Mutating a nanobody against a Ras association domain-containing protein

The target is a Ras association domain-containing protein from Obtectomera, or possibly one domain of it: MIVRVWCESGAGWAPTHVPVTPHTSCRDVLDCCREPGDEPCLLFSVHPTHGVHVLRDTELPLEVASALGPEVQFVLKYIDGEYK

The starting binder is a 120-residue nanobody: QVQLVESGGGVVQPGRSLRLSCAASGFAFITLSEGWYRQAPGKQRELVASIISGAGSINYADSVKGRFTISRDNSKNTMYLQMNSLKPEDTAVYYCAKDAFSGYTGRTYWGQGTQVTVSS

A model of the two together, with the target as the first chain:
Amino acid sequence: MIVRVWCESGAGWAPTHVPVTPHTSCRDVLDCCREPGDEPCLLFSVHPTHGVHVLRDTELPLEVASALGPEVQFVLKYIDGEYK
Amino acid sequence: QVQLVESGGGVVQPGRSLRLSCAASGFAFITLSEGWYRQAPGKQRELVASIISGAGSINYADSVKGRFTISRDNSKNTMYLQMNSLKPEDTAVYYCAKDAFSGYTGRTYWGQGTQVTVSS
Repeated sequence: MIVRVWCESGAGWAPTHVPVTPHTSCRDVLDCCREPGDEPCLLFSVHPTHGVHVLRDTELPLEVASALGPEVQFVLKYIDGEYK
Repeated sequence: QVQLVESGGGVVQPGRSLRLSCAASGFAFITLSEGWYRQAPGKQRELVASIISGAGSINYADSVKGRFTISRDNSKNTMYLQMNSLKPEDTAVYYCAKDAFSGYTGRTYWGQGTQVTVSS
């Protein structure tokens, strides 16, 4: 299965498609999508009616997508006000 | 279409205050973050202050901490930047921005900018 993650970069936003299983964690997805390094970043779910939530490392993206439905967007954002 | 319109810029003396406004209009995408950026002549655009939804975090550039305050009035769909103790080095064009996402797009929306000039 594939989850799409909007990833922050110096030029703006780009989609990354991440292959996942039912056991893949949000930490695994975050690590797959981030730039190499130690810059703090978070994975978010964004939904038109459920709003914006920070996804914890142990949450499962396929469970989040099943619960929220097809309108959910996954977003990786660097949180210190700078990104590379 | 989403529009962001800045206002409240002007020419002021050092030590004075200004309050910038960013009014959003048009139909809304889901916003992750919003903030203020500035660009002085010959310099790169830099982050001044931001709000990240969901995380509840507010960030300030080191150069403005303690002097500037970002805030939002949800009833007016308007974001503010209160700028106190202004210095000549705060002179720049100030832009508001929003990071927004839909099923097909992820992008940053920008205002047109408002000039702030701090000089004797």

Residues are numbered sequentially along each chain, not by an antibody scheme. The site lies mostly on the target's β-strands, where aromatic Trp6, Trp13 and Phe44 mix with valines and charged residues. Of the nanobody's three binding loops, CDR1 rests Leu32 on target Phe44, Val75 and Lys77, while CDR2 sets Ile52 against target Phe44, Lys77 and Ile79. CDR3 meets the tryptophans through Phe101, and its Asp99 forms a salt bridge with target Lys77.

All structures and binding changes here are computational predictions, not observations. Each variant mutates the binder and is compared with the baseline, the best design so far.

The first variant combines Phe101→Ile and Arg107→Val, and ranks far worse than the starting design. In CDR3, Phe101 lies against target Trp6, Trp13 and Val75, while Arg107 only grazes Trp13. The variant has no reliably predicted pose, so its contacts are unknown. Losing an aromatic ring beside tryptophans could be costly, but the two mutations cannot be judged separately.

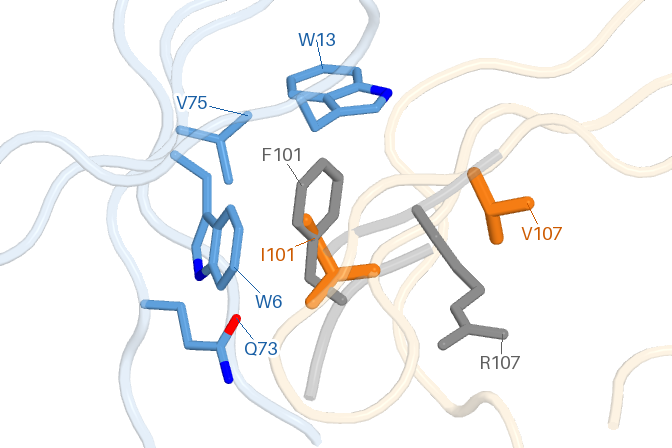
Phe101→Ile and Arg107→Val, with old side chains gray, new ones orange, and target Trp6, Trp13, Gln73 and Val75 blue. In every panel, a dashed line is a polar contact in that particular model; a bond that most other predictions lack is treated as absent in the text.

Ser33→Tyr with Thr108→Met comes out far behind in the prediction. Ser33 in CDR1 sits against target Lys77, and Thr108 in CDR3 hydrogen-bonds to target Trp13. The mutated binder cannot be placed with confidence. Both replacements are larger, and methionine lacks threonine's hydroxyl, so crowding or a lost hydrogen bond may be responsible.

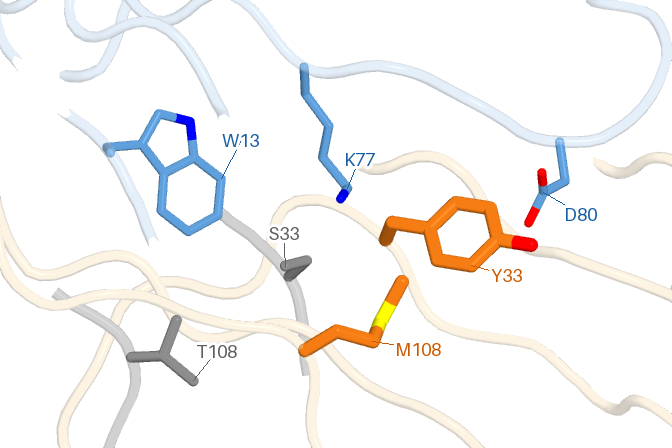
Ser33→Tyr and Thr108→Met with target Trp13, Lys77 and Asp80.

Pairing Ser53→Tyr with Phe101→Ile underperforms in silico. In CDR2, Ser53 rests on target Val52, whereas tyrosine only brushes Val52 and Phe44. Binder Ile101 keeps the phenylalanine's partners and adds target Gln73, but binder Leu32 loses target Val75. Touching the same residues need not mean fitting them equally well, though either mutation could account for the decline.

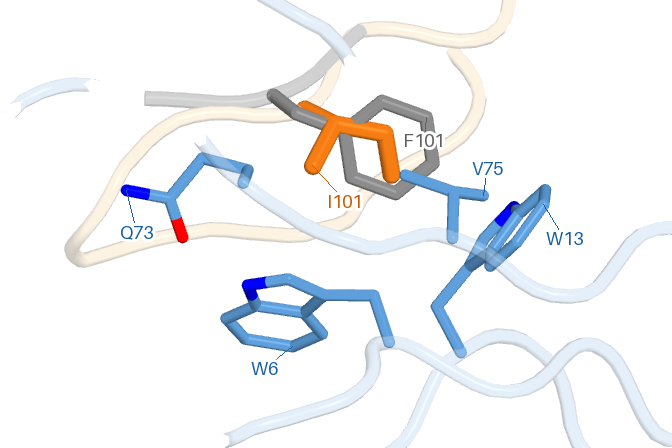
Phe101→Ile among target Trp6, Trp13, Gln73 and Val75.

Arg107→Lys alone ranks about the same, and the baseline is unchanged. Either side chain at this CDR3 position makes only marginal contact with target Trp13. A swap that preserves positive charge at the edge of the interface seems to disturb little.

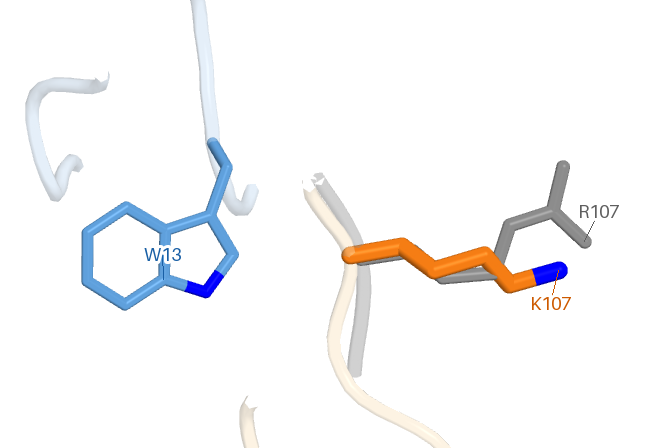
Arg107→Lys near target Trp13.

Thr31→Ser together with Asp99→Leu is inferior by the score. Thr31 in CDR1 hardly reaches target Val52. Binder Asp99 is more involved, lying against target Trp13 and pairing with Lys77, although it is also near the target's negatively charged Glu8. No dependable pose emerges for the variant. Leucine would relieve that repulsion but forfeit the salt bridge, plausibly a poor trade.

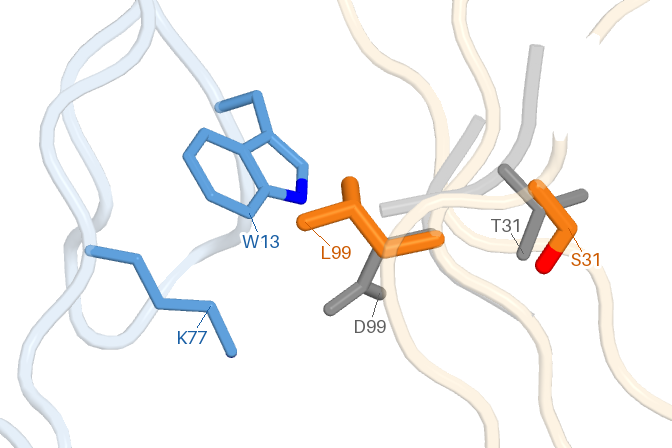
Asp99→Leu and Thr31→Ser laid onto the earlier design's pose, with target Trp13 and Lys77.

The variant carrying Leu32→Asp and Gly103→Ala ranks far worse. Binder Leu32 occupies the largely nonpolar surface around target Phe44 and Val75, and the backbone of Gly103 in CDR3 hydrogen-bonds to target Arg4. The new arrangement is uncertain. Burying a carboxylate strips away its water, which makes aspartate the likelier culprit, but alanine is not tested alone.

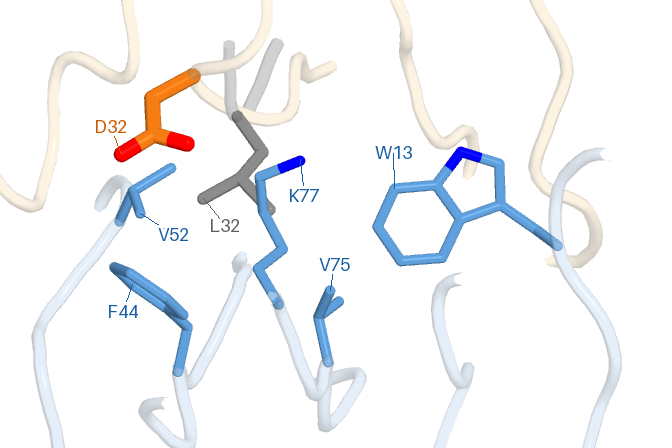
Leu32→Asp with target Trp13, Phe44, Val52, Val75 and Lys77.

Ile52→Leu plus Tyr104→Ile comes out roughly level and is not kept. Binder Leu52 holds target Phe44 and Lys77 but lets go of Ile79, and its CDR2 neighbors Ser53 and Ala55 lose their packing on target Val52 and Phe44. Position 104 in CDR3 merely skims target Trp6 before and after. The contacts do not explain why these losses cost so little.

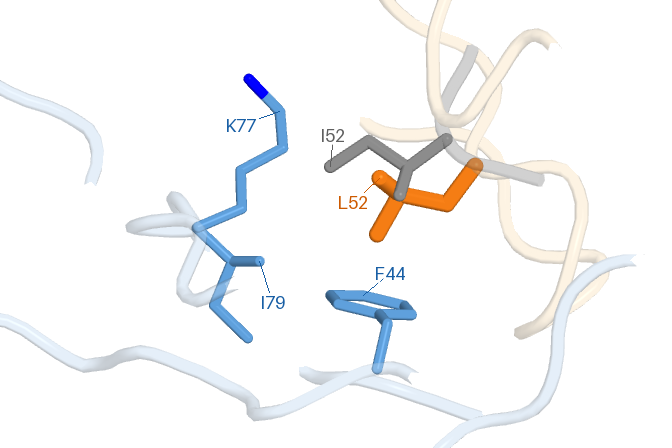
Ile52→Leu beside target Phe44, Lys77 and Ile79.

With Gly106→Tyr and Thr108→Tyr, the design falls behind in the prediction. In the baseline's CDR3, Gly106 lightly touches target Trp6 and Trp13, and Thr108 hydrogen-bonds to the latter. The variant's pose is too uncertain to interpret, but two large rings may be more than this stretch of loop can accommodate.

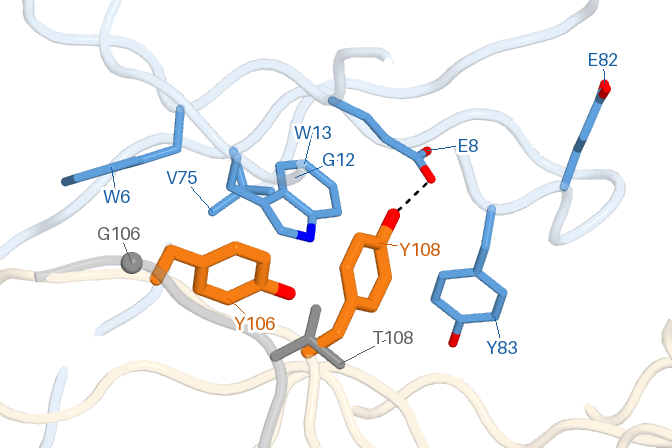
Gly106→Tyr and Thr108→Tyr with target residues including Trp6, Glu8 and Trp13.

Leu32→Ser and Ser53→Asn together underperform by a wide margin in silico. The original residues cover target Phe44, Val75, Lys77 and Val52, and no trustworthy placement is found for their replacements. Both variants that put a polar residue at binder position 32 fare very poorly, suggesting a need for hydrophobic bulk there, although each carries a second mutation.

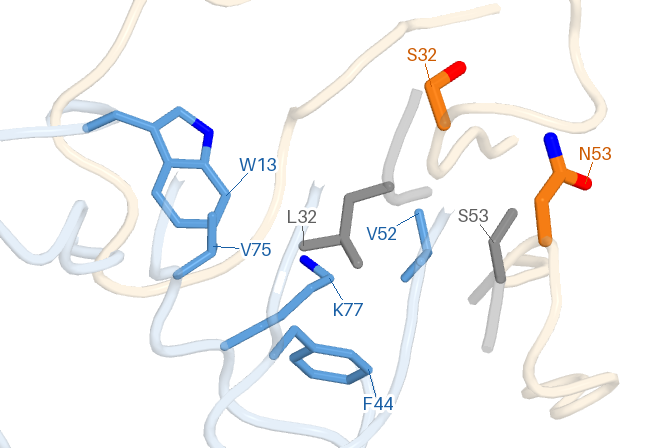
Leu32→Ser and Ser53→Asn laid onto the earlier design's pose, with target residues including Phe44, Val52 and Val75.

Gly103→Arg ranks better and becomes the baseline. The hydrogen bond to target Arg4 survives, since it uses the binder's backbone. Elsewhere, binder Ala55 gains target Tyr83, while binder Ile52 loses target Ile79. No new contact from the arginine side chain explains the gain. Replacing flexible glycine might steady the loop, but that is conjecture, and the earlier variant containing Ala103 offers no support.

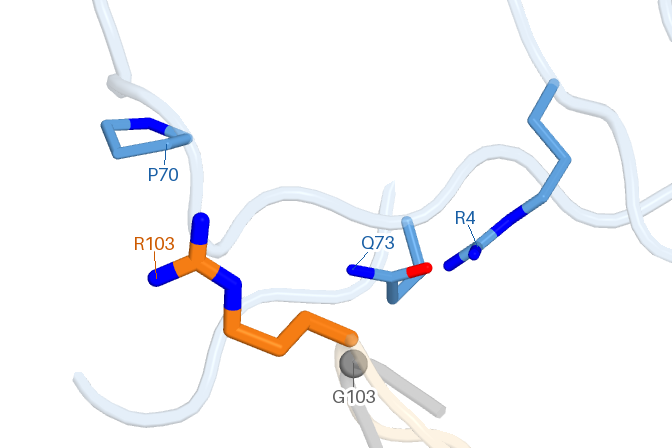
Gly103→Arg with target Arg4, Pro70 and Gln73.

Adding Thr105→Arg and Gly106→Pro puts the design ahead in the prediction, and both are carried forward. The old CDR3 residues scarcely engage the target's tryptophans. Now Arg105 lies against target Trp6 and hydrogen-bonds to the backbone of Trp13, while Pro106 contacts both tryptophans. Proline's ring suits aromatic faces and stiffens a loop, so either mutation could contribute.

Other contacts shift too. Target Lys84 gains packing from framework Tyr37 and a salt bridge from binder Asp99, and binder Ile52 recovers target Ile79. Binder Leu32, Ala55 and Phe101 lose target Val75, Tyr83 and Trp6, respectively.

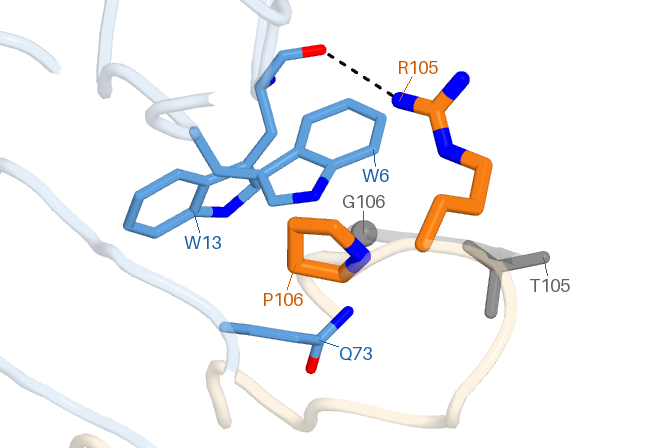
Thr105→Arg and Gly106→Pro with target Trp6, Trp13 and Gln73.

Against this baseline, Ser53→Asp with Arg107→Leu is far inferior by the score. Binder Asp53 only grazes target Val52, where serine sits snugly, and Leu107 remains peripheral to target Trp13. Binder Phe101 trades target Trp13 for Gln73, and binder Ser102 loses a backbone hydrogen bond to that glutamine. A negative charge beside nonpolar target Val52 and Phe44 may be unfavorable, as may removing the positive charge at binder position 107.

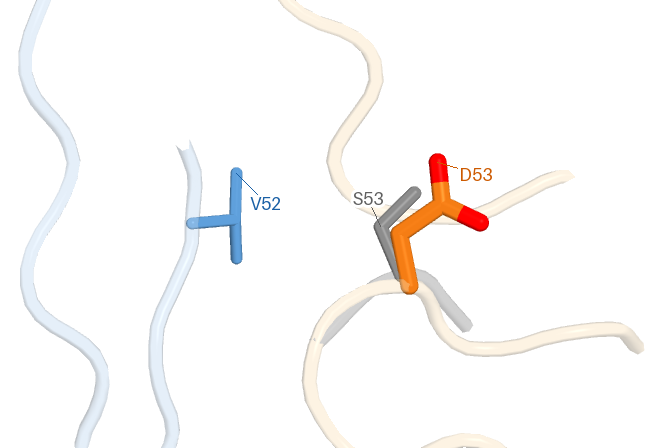
Ser53→Asp near target Val52.

Asp99→Leu combined with Arg105→Lys ranks far worse. Binder Leu99 still touches target Trp13 and Lys77, but the salt bridges to Lys77 and Lys84 are gone, as is binder Tyr37's contact with Lys84. Binder Lys105 keeps target Trp6 without the hydrogen bond to Trp13. Nonpolar contact apparently cannot replace these polar links, consistent with the earlier Leu99 variant.

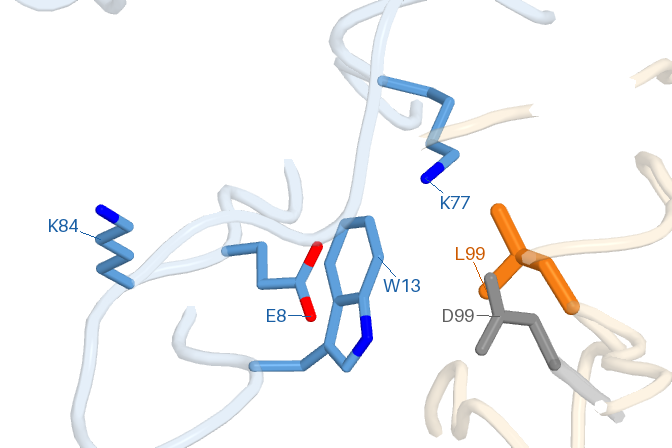
Asp99→Leu among target Glu8, Trp13, Lys77 and Lys84.

Gly54→Met on its own underperforms in silico. The methionine in CDR2 settles against target Val52, which glycine hardly reaches. However, binder Ile30 loses target Pro48, and binder Leu32 loses target Phe44 and Lys77. Despite some new contacts elsewhere, the added bulk seems to cost more by shifting CDR1 than it earns locally.

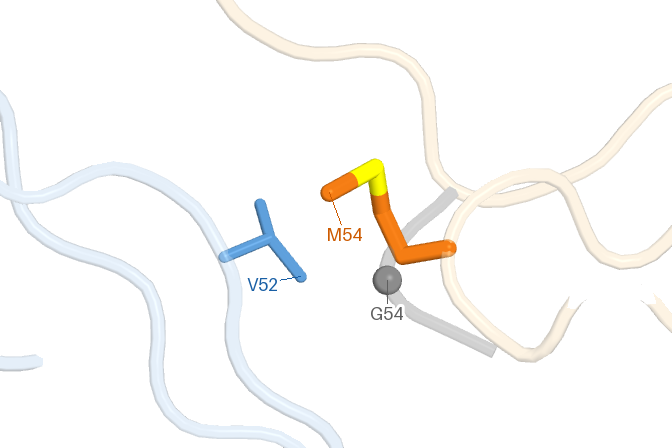
Gly54→Met beside target Val52.

The prediction places Asn59→Ser with Tyr104→Ser far behind. Asn59 in CDR2 hydrogen-bonds to the backbone of target Ile79, while the shorter serine only brushes target Asp80 and Glu82. Binder position 104 stays marginal, and target Lys84 loses its links to binder Tyr37 and Asp99. Asparagine may help anchor this target loop, though the loss of tyrosine's bulk could also matter.

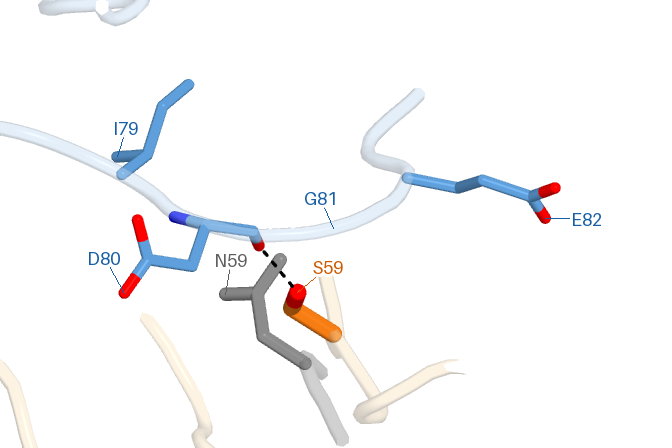
Asn59→Ser with target Ile79, Asp80, Gly81 and Glu82.

Ser53→Tyr with Ala55→Trp outperforms the baseline in silico, and both are kept. Binder Ala55 makes only glancing contacts in the baseline, whereas tryptophan spreads over target Leu42, Val54 and Ile79. Binder Tyr53 just skims target Phe44 and Val52, so covering that hydrophobic patch with Trp55 is the likelier benefit, though it is not isolated. Binder Thr108 also gains packing against target Lys84. Binder Phe101 and Ser102 lose their links to target Trp13 and Gln73, as in the Asp53 variant, suggesting those links are dispensable.

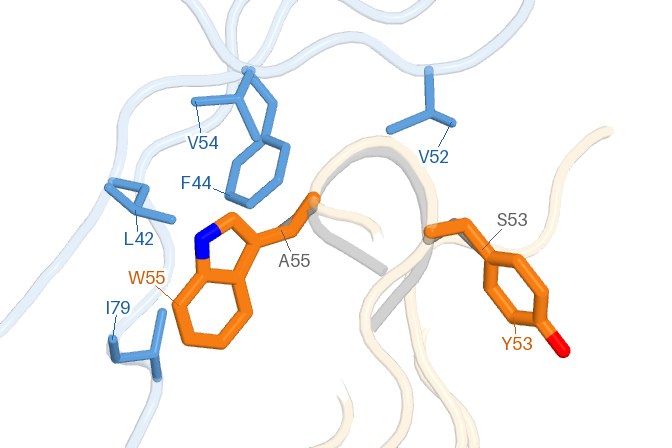
Ala55→Trp and Ser53→Tyr with target Leu42, Phe44, Val52, Val54 and Ile79.

On the updated baseline, Gly54→Met ranks far worse. Methionine turns glycine's faint contacts into packing against target Phe44 and Val52, but binder Leu32 again loses Phe44, and binder Ile30 leaves target His47 and Pro48. The same lone mutation now disrupts CDR1 contacts in two backgrounds, which suggests there is little useful room here.

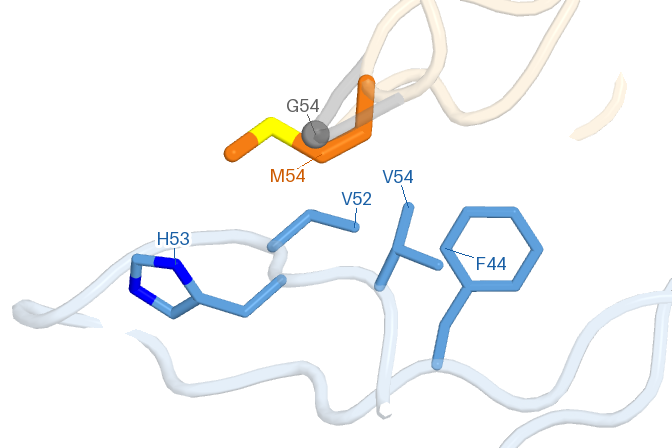
Gly54→Met with target Phe44, Val52, His53 and Val54.

Arg107→Ile plus Thr108→Ile proves greatly inferior by the score. Binder position 107 still scarcely meets target Trp13. Binder Ile108 lies against target Gly12 and Trp13 but lacks threonine's hydrogen bonds to Trp13 and Lys84, and binder Ile30 and Tyr37 also lose contacts. The missing hydroxyl is a plausible cause, yet every variant with a hydrophobic residue at 107 also does very poorly.

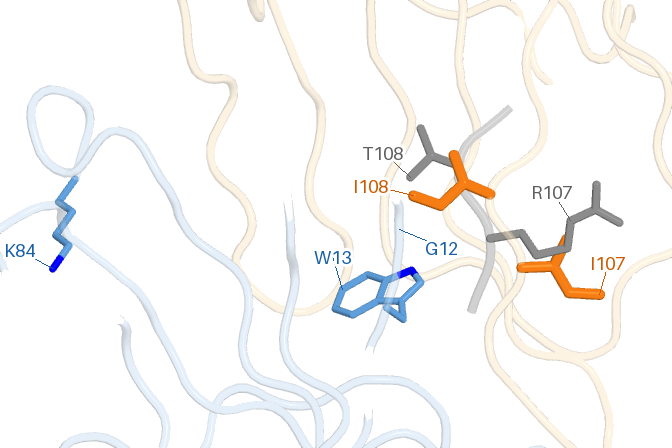
Arg107→Ile and Thr108→Ile with target Gly12, Trp13 and Lys84.

Ser33→Asp with Asp99→Tyr comes out far behind in the prediction. In the baseline, binder Ser33 touches target Lys77, and binder Asp99 pairs with both Lys77 and Lys84. The variant yields no credible pose. Tyrosine cannot form those salt bridges, and an aspartate in CDR1 apparently does not compensate.

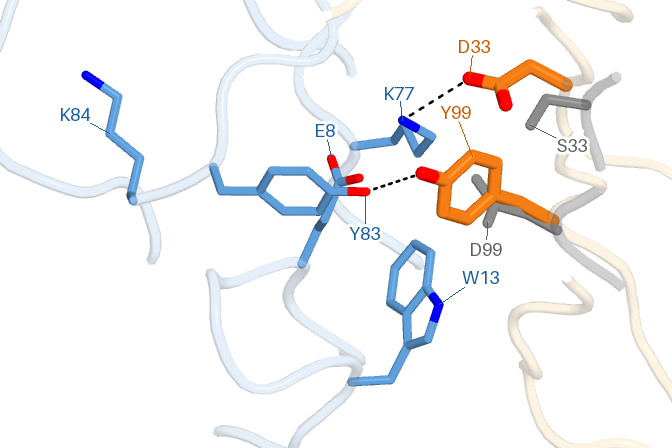
Ser33→Asp and Asp99→Tyr with target Glu8, Trp13, Lys77, Tyr83 and Lys84.

The best design carries Ser53→Tyr, Ala55→Trp, Gly103→Arg, Thr105→Arg and Gly106→Pro. It ranks far better than the start, and its interface is predicted with confidence.

Its sequence is: QVQLVESGGGVVQPGRSLRLSCAASGFAFITLSEGWYRQAPGKQRELVASIIYGWGSINYADSVKGRFTISRDNSKNTMYLQMNSLKPEDTAVYYCAKDAFSRYRPRTYWGQGTQVTVSS

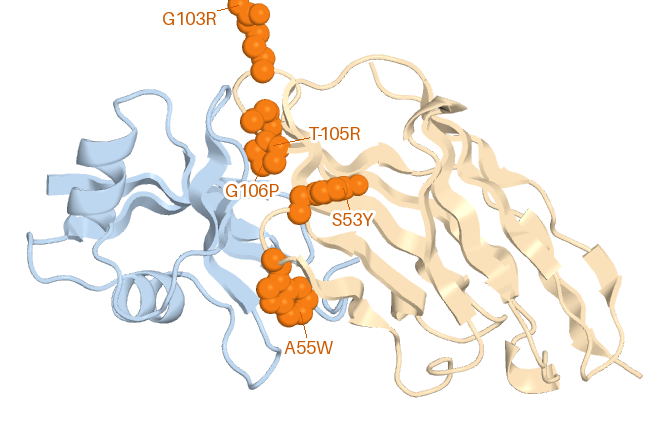
The final complex, with the target pale blue, the binder pale orange, and side chains that differ from the start as orange spheres.

Against this target, the predictions favor hydrophobic coverage of the strands. Binder Ile30 covers target Val46 through Pro48, binder Leu32 and Ile52 meet target Phe44 and Lys77, and a large aromatic at binder position 55 reaches target Leu42, Val54 and Ile79. Around the target's Trp6 and Trp13, the favored CDR3 combines aromatic Phe101, the long, hydrogen-bonding Arg105 and rigid Pro106. Arginine is also preferred to glycine at 103, for reasons the contacts leave open.

The predictions also favor keeping the binder's polar anchors: a carboxylate at 99 for target Lys77 and Lys84, an asparagine at 59 for the Ile79 backbone and Asp80, and a small hydroxyl side chain at 108 for Trp13 and Lys84. Framework Tyr37 and Trp110 add aromatic packing around that same Lys84.

They disfavor methionine in place of binder Gly54 and, on the less direct evidence of paired mutations, polar residues at 32, tyrosine or aspartate at 33, aspartate at 53, isoleucine at 101 and hydrophobic replacements for the positive charge at 107. Added bulk appears most useful where it covers open nonpolar surface while leaving CDR1 and the polar anchors in place.